Engineer: The target is part of human Mucin-6 (MUC6), and the site is a surface of strands bordered by loops.

Target sequence: GHCSLEGGSFVTTFDARPYRFHGTCTYILLQSPQLPEDGALMAVYDKSGVSHSETSLVAVVYLSRQDKIVISQDEVVTNNGEAKWLPYKTRNITVFRQTSTHLQMATSFGLELVVQLRPIFQAYVTVGPQFRGQTRGLCGNFNGDTTDDFTTSMGIAEGTASLFVDSWRAGNCPAALERETDPCS

Starting minibinder, 91 residues: GSEELFERAKELIDRAIEAARRGDFEEAKRLLDEAFKLIEEAARRGLDEELIEALRYAAKLVREGIEAGNPKLIRVAKWILMVVYWEVERR

A model of the two together, with the target as the first chain:
């Protein structure tokens, strides 16, 4: 299964359902019982230009009981708050530079993350077949049916991306994206 | 309460990050010292170990960023705080 985070907050789910949103929050991208130790993959979005409605991916975070790996648009990789030189390896996770513009996080539990650092910070999530029907979050539920990929954190299938994305926020977020960033306001 | 100590520690680290970004390293160090005290008090009261450890690491990164003159470490500390906010909501 493949999920992508591209350009101006564009997402394509594991079931190939595309959508776009605007937000300056941390969102749960993927949760699954197949991820060890309560693992979750999260995506951090922030303002990306002079327009107050434009947002883009600025970091990807893998969080579990043992690891808090952050891969940021500044090309810095940390685990549990400590900056790491690449290649970086834990028991189950290896983070390495795939090319001059791409980093890869490979795992023993069927999750693979590729992060494009340049020219635009983008992320590509790949999960093995054991994840089929067992995922939650912005990447959808991986059940082969696009009609319920917008399932909220409460288990409700929504018809719009905005309600779905909002339900997967992690923590308190800044005021709405339409807030003006004009210096005169 | 002990939840109040945790929230105050998060706030102090966030303020220290902003002070460090402005180059006000003396203020950043003062805020970090206070934050470490609150983090250790919250830990003694038995708050979630994983959340406490995350706050410790965020504060450590700000300090290391100041000492090394490395603003990237300070920026990573900010992202760790965002993860801590998510973890609170998750639990």
């Amino acid at each position: 299964g493949h999920c992508s985070l591209e350009g101006g907050s564009f997402v394509t789910t594991f079931d190939a359902r595309p959508y776009r949103f605007h937000g300056t929050c941390t969102y749960i991208l993927l949760q699954s019982p197949q991820l060890p130790e309560d693992g979750a993959l999260m995506a951090v979005y922030d303002k990306s230009g002079v327009s107050h409605s434009e947002t883009s991916l600025v970091a990807v975070v893998y969080l579990s009981r043992q690891d808090k790996i952050v891969i940021s648009q500044d090309e810095v990789v940390t685990n549990n708050g400590e900056a790491k030189w690449l290649p970086y390896k834990t028991r189950n996770i290896t983070v390495f530079r795939q090319t001059s513009t791409h980093l890869q996080m490979a795992t023993s539990f069927g999750l693979e993350l590729v992060v494009q650092l340049r020219p635009i910070f983008q992320a590509y999530v790949t999960v093995g077949p054991q994840f089929r029907g067992q995922t939650r979050g912005l990447c959808g539920n991986f059940n082969g049916d696009t009609t319920d990929d917008f399932t909220t954190s409460m288990g409700i299938a929504e018809g719009t991306a905005s309600l779905f994305v909002d339900s997967w926020r992690a923590g308190n977020c800044p005021a709405a994206l339409e807030r003006e960033t004009d210096p005169c306001s | 309460g002990s939840e109040e100590l945790f929230e105050r520690a998060k706030e102090l680290i966030d303020r220290a990050i902003e002070a460090a970004r402005r180059g006000d390293f003396e203020e950043a160090k003062r805020l970090l010292d206070e934050a470490f005290k609150l983090i250790e008090e919250a830990a003694r009261r038995g708050l979630d170990e994983e959340l406490i450890e995350a706050l410790r690491y965020a504060a450590k990164l700000v300090r290391e960023g100041i000492e090394a003159g490395n603003p990237k470490l300070i920026r990573v500390a900010k992202w760790i705080l965002m993860v801590v906010y998510w973890e609170v909501e998750r639990r």

Analyst: All structures and binding effects here are computed, not measured. The starting binder has no reliable predicted pose. Each mutant is built on, and compared with, the best design so far, the incumbent.

Engineer: My colleague thinks Y57W+I80L+E89K binds more poorly than the start. Is that true?

Analyst: No, predicted binding is comparably poor. These substitutions in helices 3 and 4 still give no clear placement, so the start stays.

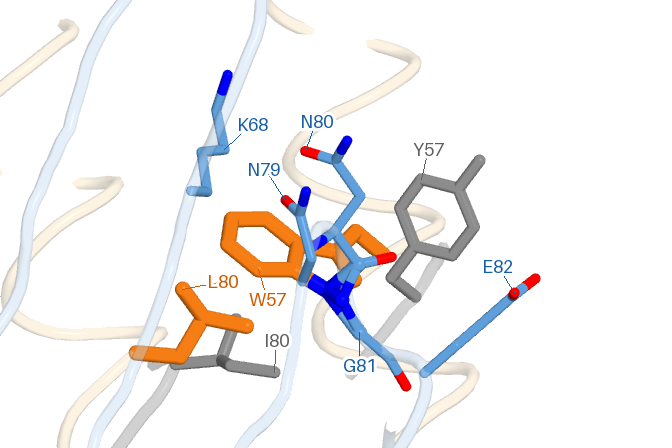
Y57W and I80L near target K68 and N80, with old side chains gray, new ones orange and target residues blue. Only one of the repeated predictions is pictured each time, with dashes for its possible hydrogen bonds; the discussion ignores those that don't recur across predictions.

Engineer: Does I80L+Y85W+W86F+E89D hold on as well as before?

Analyst: Yes, and far better, by prediction; it becomes the incumbent. Helix 4 now docks, with L80 against target K68 and V70, and F86 against target I28, M42 and A170. Binder W85 and D89 make no lasting contact. Hydrophobic packing plausibly helps, but no substitution can be credited alone.

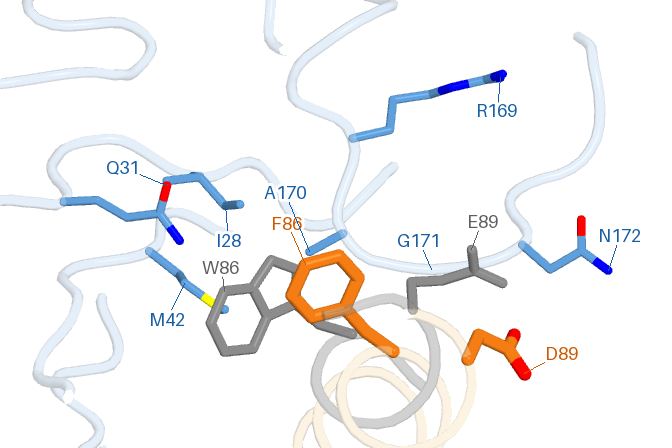
W86F and E89D near target I28, M42 and A170.

Engineer: Does Y57W+F86W leave binding unchanged?

Analyst: No, predicted binding falls sharply, leaving no dependable pose. In helix 3, Y57 lies against target K68 and hydrogen-bonds to target N80. Tryptophan lacks its hydroxyl and also adds bulk at binder position 86; either change might matter.

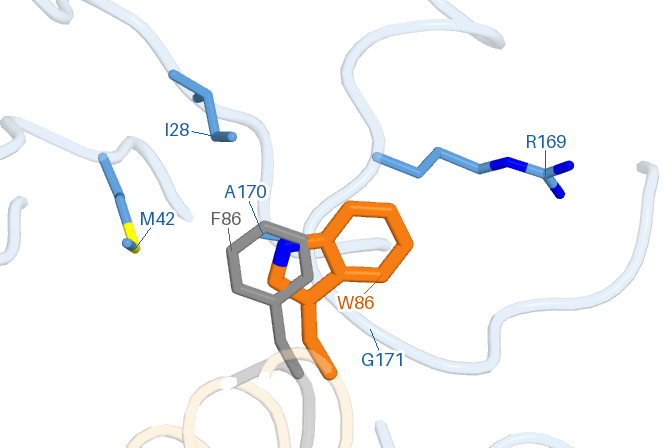
F86W near target I28, M42 and A170.

Engineer: I'm deciding whether to order G65A. Better or worse?

Analyst: Neither, it is predicted about the same and isn't kept. This helix 3 position has no stable target contact either way, though binder M82 now rests on target G171.

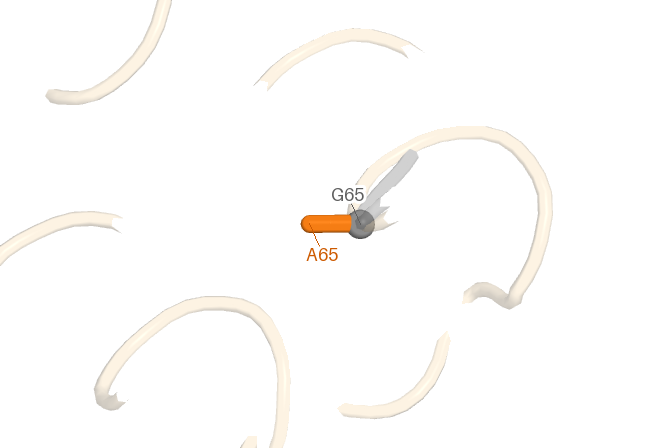
G65A, with no target residue close enough to draw.

Engineer: My colleague expects L80F+F86W to weaken binding. Do you agree?

Analyst: Yes, the predicted loss is large, and the placement becomes uncertain. Both substitutions enlarge helix 4 side chains already lying against the target, so crowding is possible.

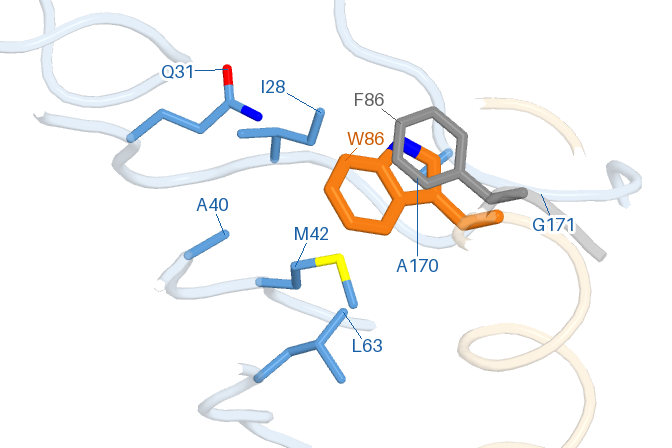
F86W near target I28, M42 and L63.

Engineer: Does D14I+W79M+M82L keep its grip?

Analyst: No, it is modelled to hold far less well, with no settled pose. In the incumbent, W79 spans target V44, V58, A59, V70 and S72, whereas M82 only grazes the target and D14, in helix 1, makes no lasting contact. Losing the broad ring is the likeliest cause, though it isn't isolated.

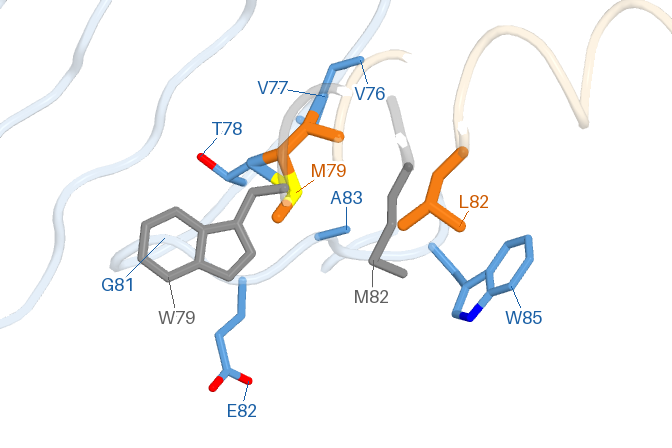
W79M and M82L, with the old binder laid onto the new pose, near target V76, T78 and W85.

Engineer: Is binding unchanged by G65A+A77V+F86W?

Analyst: No, predicted binding goes up, and all three carry forward. W86 meets target I28, M42 and A170, as F86 does. Binder positions 65 and 77 stay out of the interface, and W79 loses target V70, so contacts don't explain the gain. Alanine and valine might steady the binder's helices.

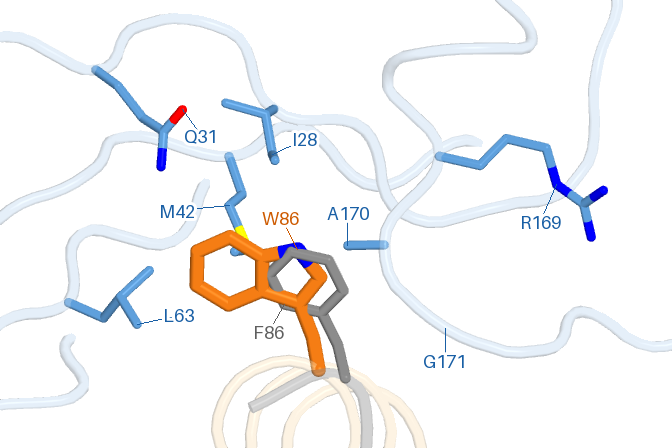
F86W near target I28, M42, L63 and A170.

Engineer: Would A65G+L73W+V77A be a better or worse order?

Analyst: Far worse, by prediction, with no reliable pose. It undoes two of those substitutions and enlarges helix 4's L73, which only brushes target T78 and G81. Every design so far pairing binder W86 with A77 lacks a clear pose, hinting that V77 helps accommodate tryptophan, but other substitutions confound this.

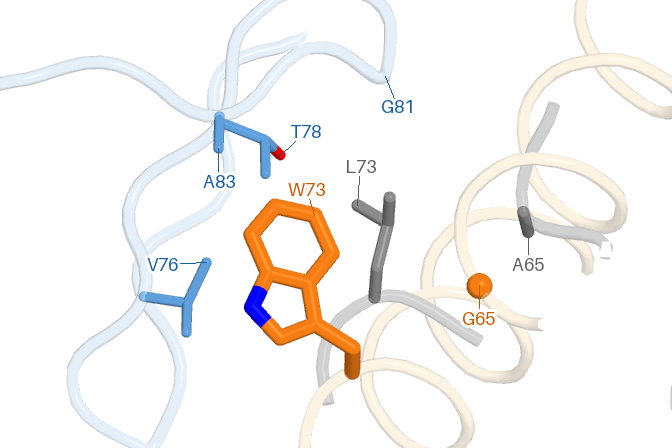
L73W and A65G, with target V76, T78 and G81.

Engineer: Is L80Y+V83S weaker, as my colleague suspects?

Analyst: Yes, it is predicted much weaker and no longer docks convincingly. In the incumbent, V83 sits against target M42, L63 and K68, and L80 against target K68 and V70. Both substitutions bring hydroxyls to a largely nonpolar patch, and serine also covers less of it, which may explain the loss.

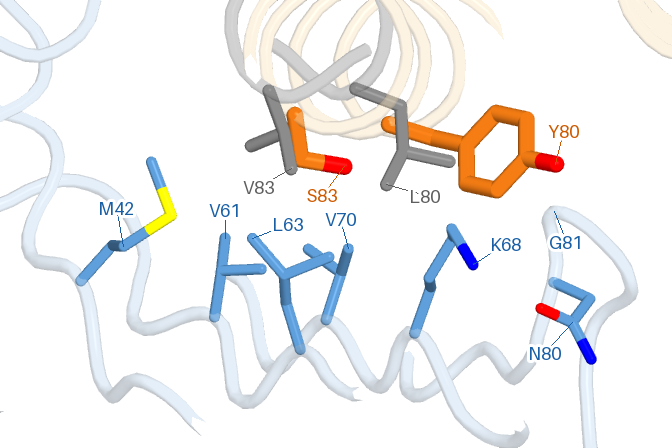
L80Y and V83S near target M42, L63, K68 and V70.

Engineer: Does A54E+K78R+M82V hold on as well as the incumbent?

Analyst: Yes, and even better in the prediction, so it takes over. Where M82 skims target T26, A170 and C173, V82 packs against target P174, which R78 also newly grazes. Position 54, in helix 3, stays out of contact. Compact valine may suit the proline ring, but the three effects aren't separated.

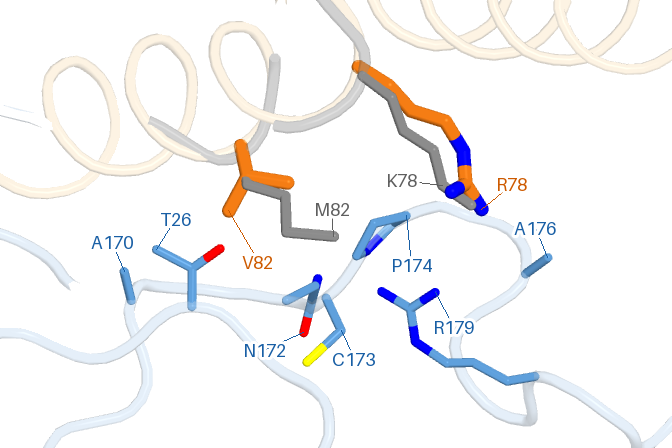
M82V and K78R near target T26, C173 and P174.

Engineer: Does K29A+V82T leave binding where it is?

Analyst: No, predicted binding drops steeply. T82 gives up target P174 for glancing contacts with target T26, A170 and G171. Binder W79 loses target S72, binder V83 loses target K68, and binder R21 and R75 approach the like-charged target R179. Position 29, in helix 2, has no stable contact either way, so its role is unclear.

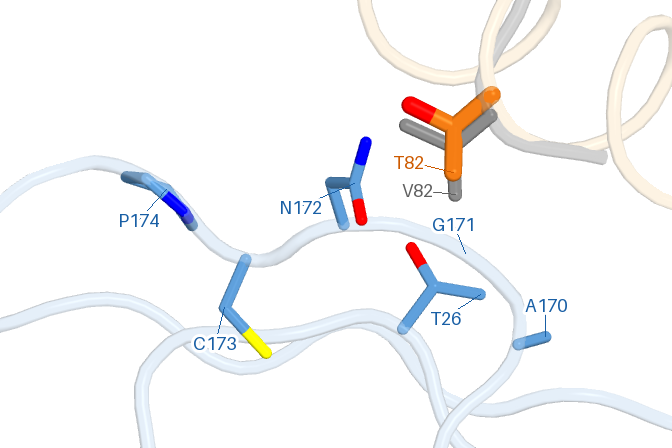
V82T near target T26, A170 and P174.

Engineer: If I order V82T+V83I, does binding improve or drop?

Analyst: Neither, the prediction is about level, and the incumbent stays. T82 rests on target G171 instead of P174. I83 keeps target M42 and L63 and trades K68 for V61, so a slightly larger hydrophobic side chain seems to fit.

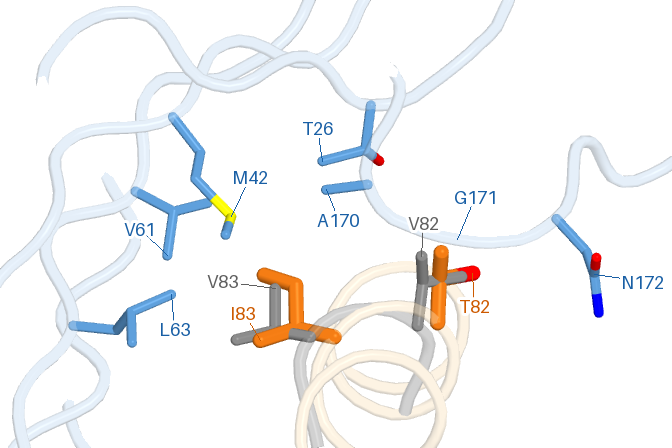
V83I and V82T near target M42, V61, L63 and G171.

Engineer: My colleague says V82T+W85L binds more poorly. Your opinion?

Analyst: The prediction agrees, by a wide margin. The pose shifts: T82 meets target L177, while binder V76, W79 and L80 lose target T78, S72 and V70 respectively. Binder E18 also nears the like-charged target E180. Neither side chain at binder position 85 keeps a target contact, so any effect there is probably indirect.

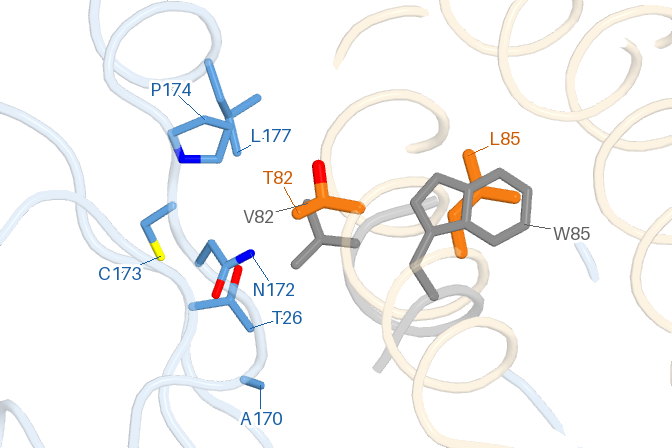
V82T and W85L near target P174 and L177.

Engineer: Does E50D+E54D+V82T still hold on as well?

Analyst: Yes, about as well by prediction, so the incumbent remains. The shortened helix 3 acids stay out of contact. T82 again loses target P174, while binder K60 gains a salt bridge to target E82, possibly compensating. Threonine appears in both level and much poorer mutants, so it alone can't explain the losses.

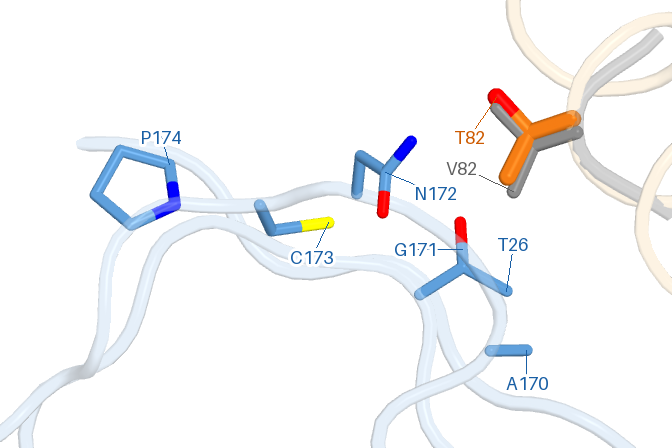
V82T near target T26, A170 and G171.

Engineer: Which design is best overall?

Analyst: The one carrying A54E+G65A+A77V+K78R+I80L+M82V+Y85W+E89D relative to the start. It has a confidently modelled interface and far better predicted binding.

Final sequence: GSEELFERAKELIDRAIEAARRGDFEEAKRLLDEAFKLIEEAARRGLDEELIEELRYAAKLVREAIEAGNPKLIRVVRWLLVVVWWEVDRR

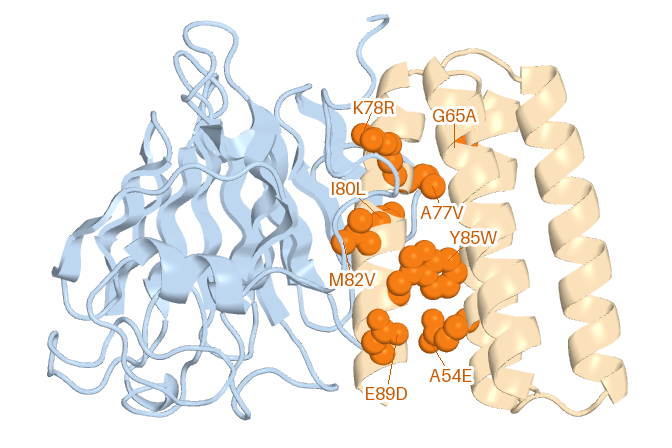
The final complex, target pale blue and binder pale orange, with side chains that differ from the start as orange spheres.

Engineer: What does this target want from a binder?

Analyst: The predictions favor a hydrophobic helix 4 face across the target's strands: a broad aromatic at 79, aliphatic side chains at 76, 80 and 83, and an aromatic at 86, where tryptophan succeeds only in designs that also have A65 and V77. Binder V82 suits target P174, though threonine is sometimes tolerated.

Polar contacts frame that face: binder R75 and E87 form salt bridges with target D74 and K68 respectively, and binder Y57 hydrogen-bonds to target N80.

The predictions disfavor mutants with tryptophan at binder position 57 or 73, aromatics at 80, serine at 83, methionine at 79 or leucine at 85. Each comes with other substitutions, so these are cautions rather than isolated effects.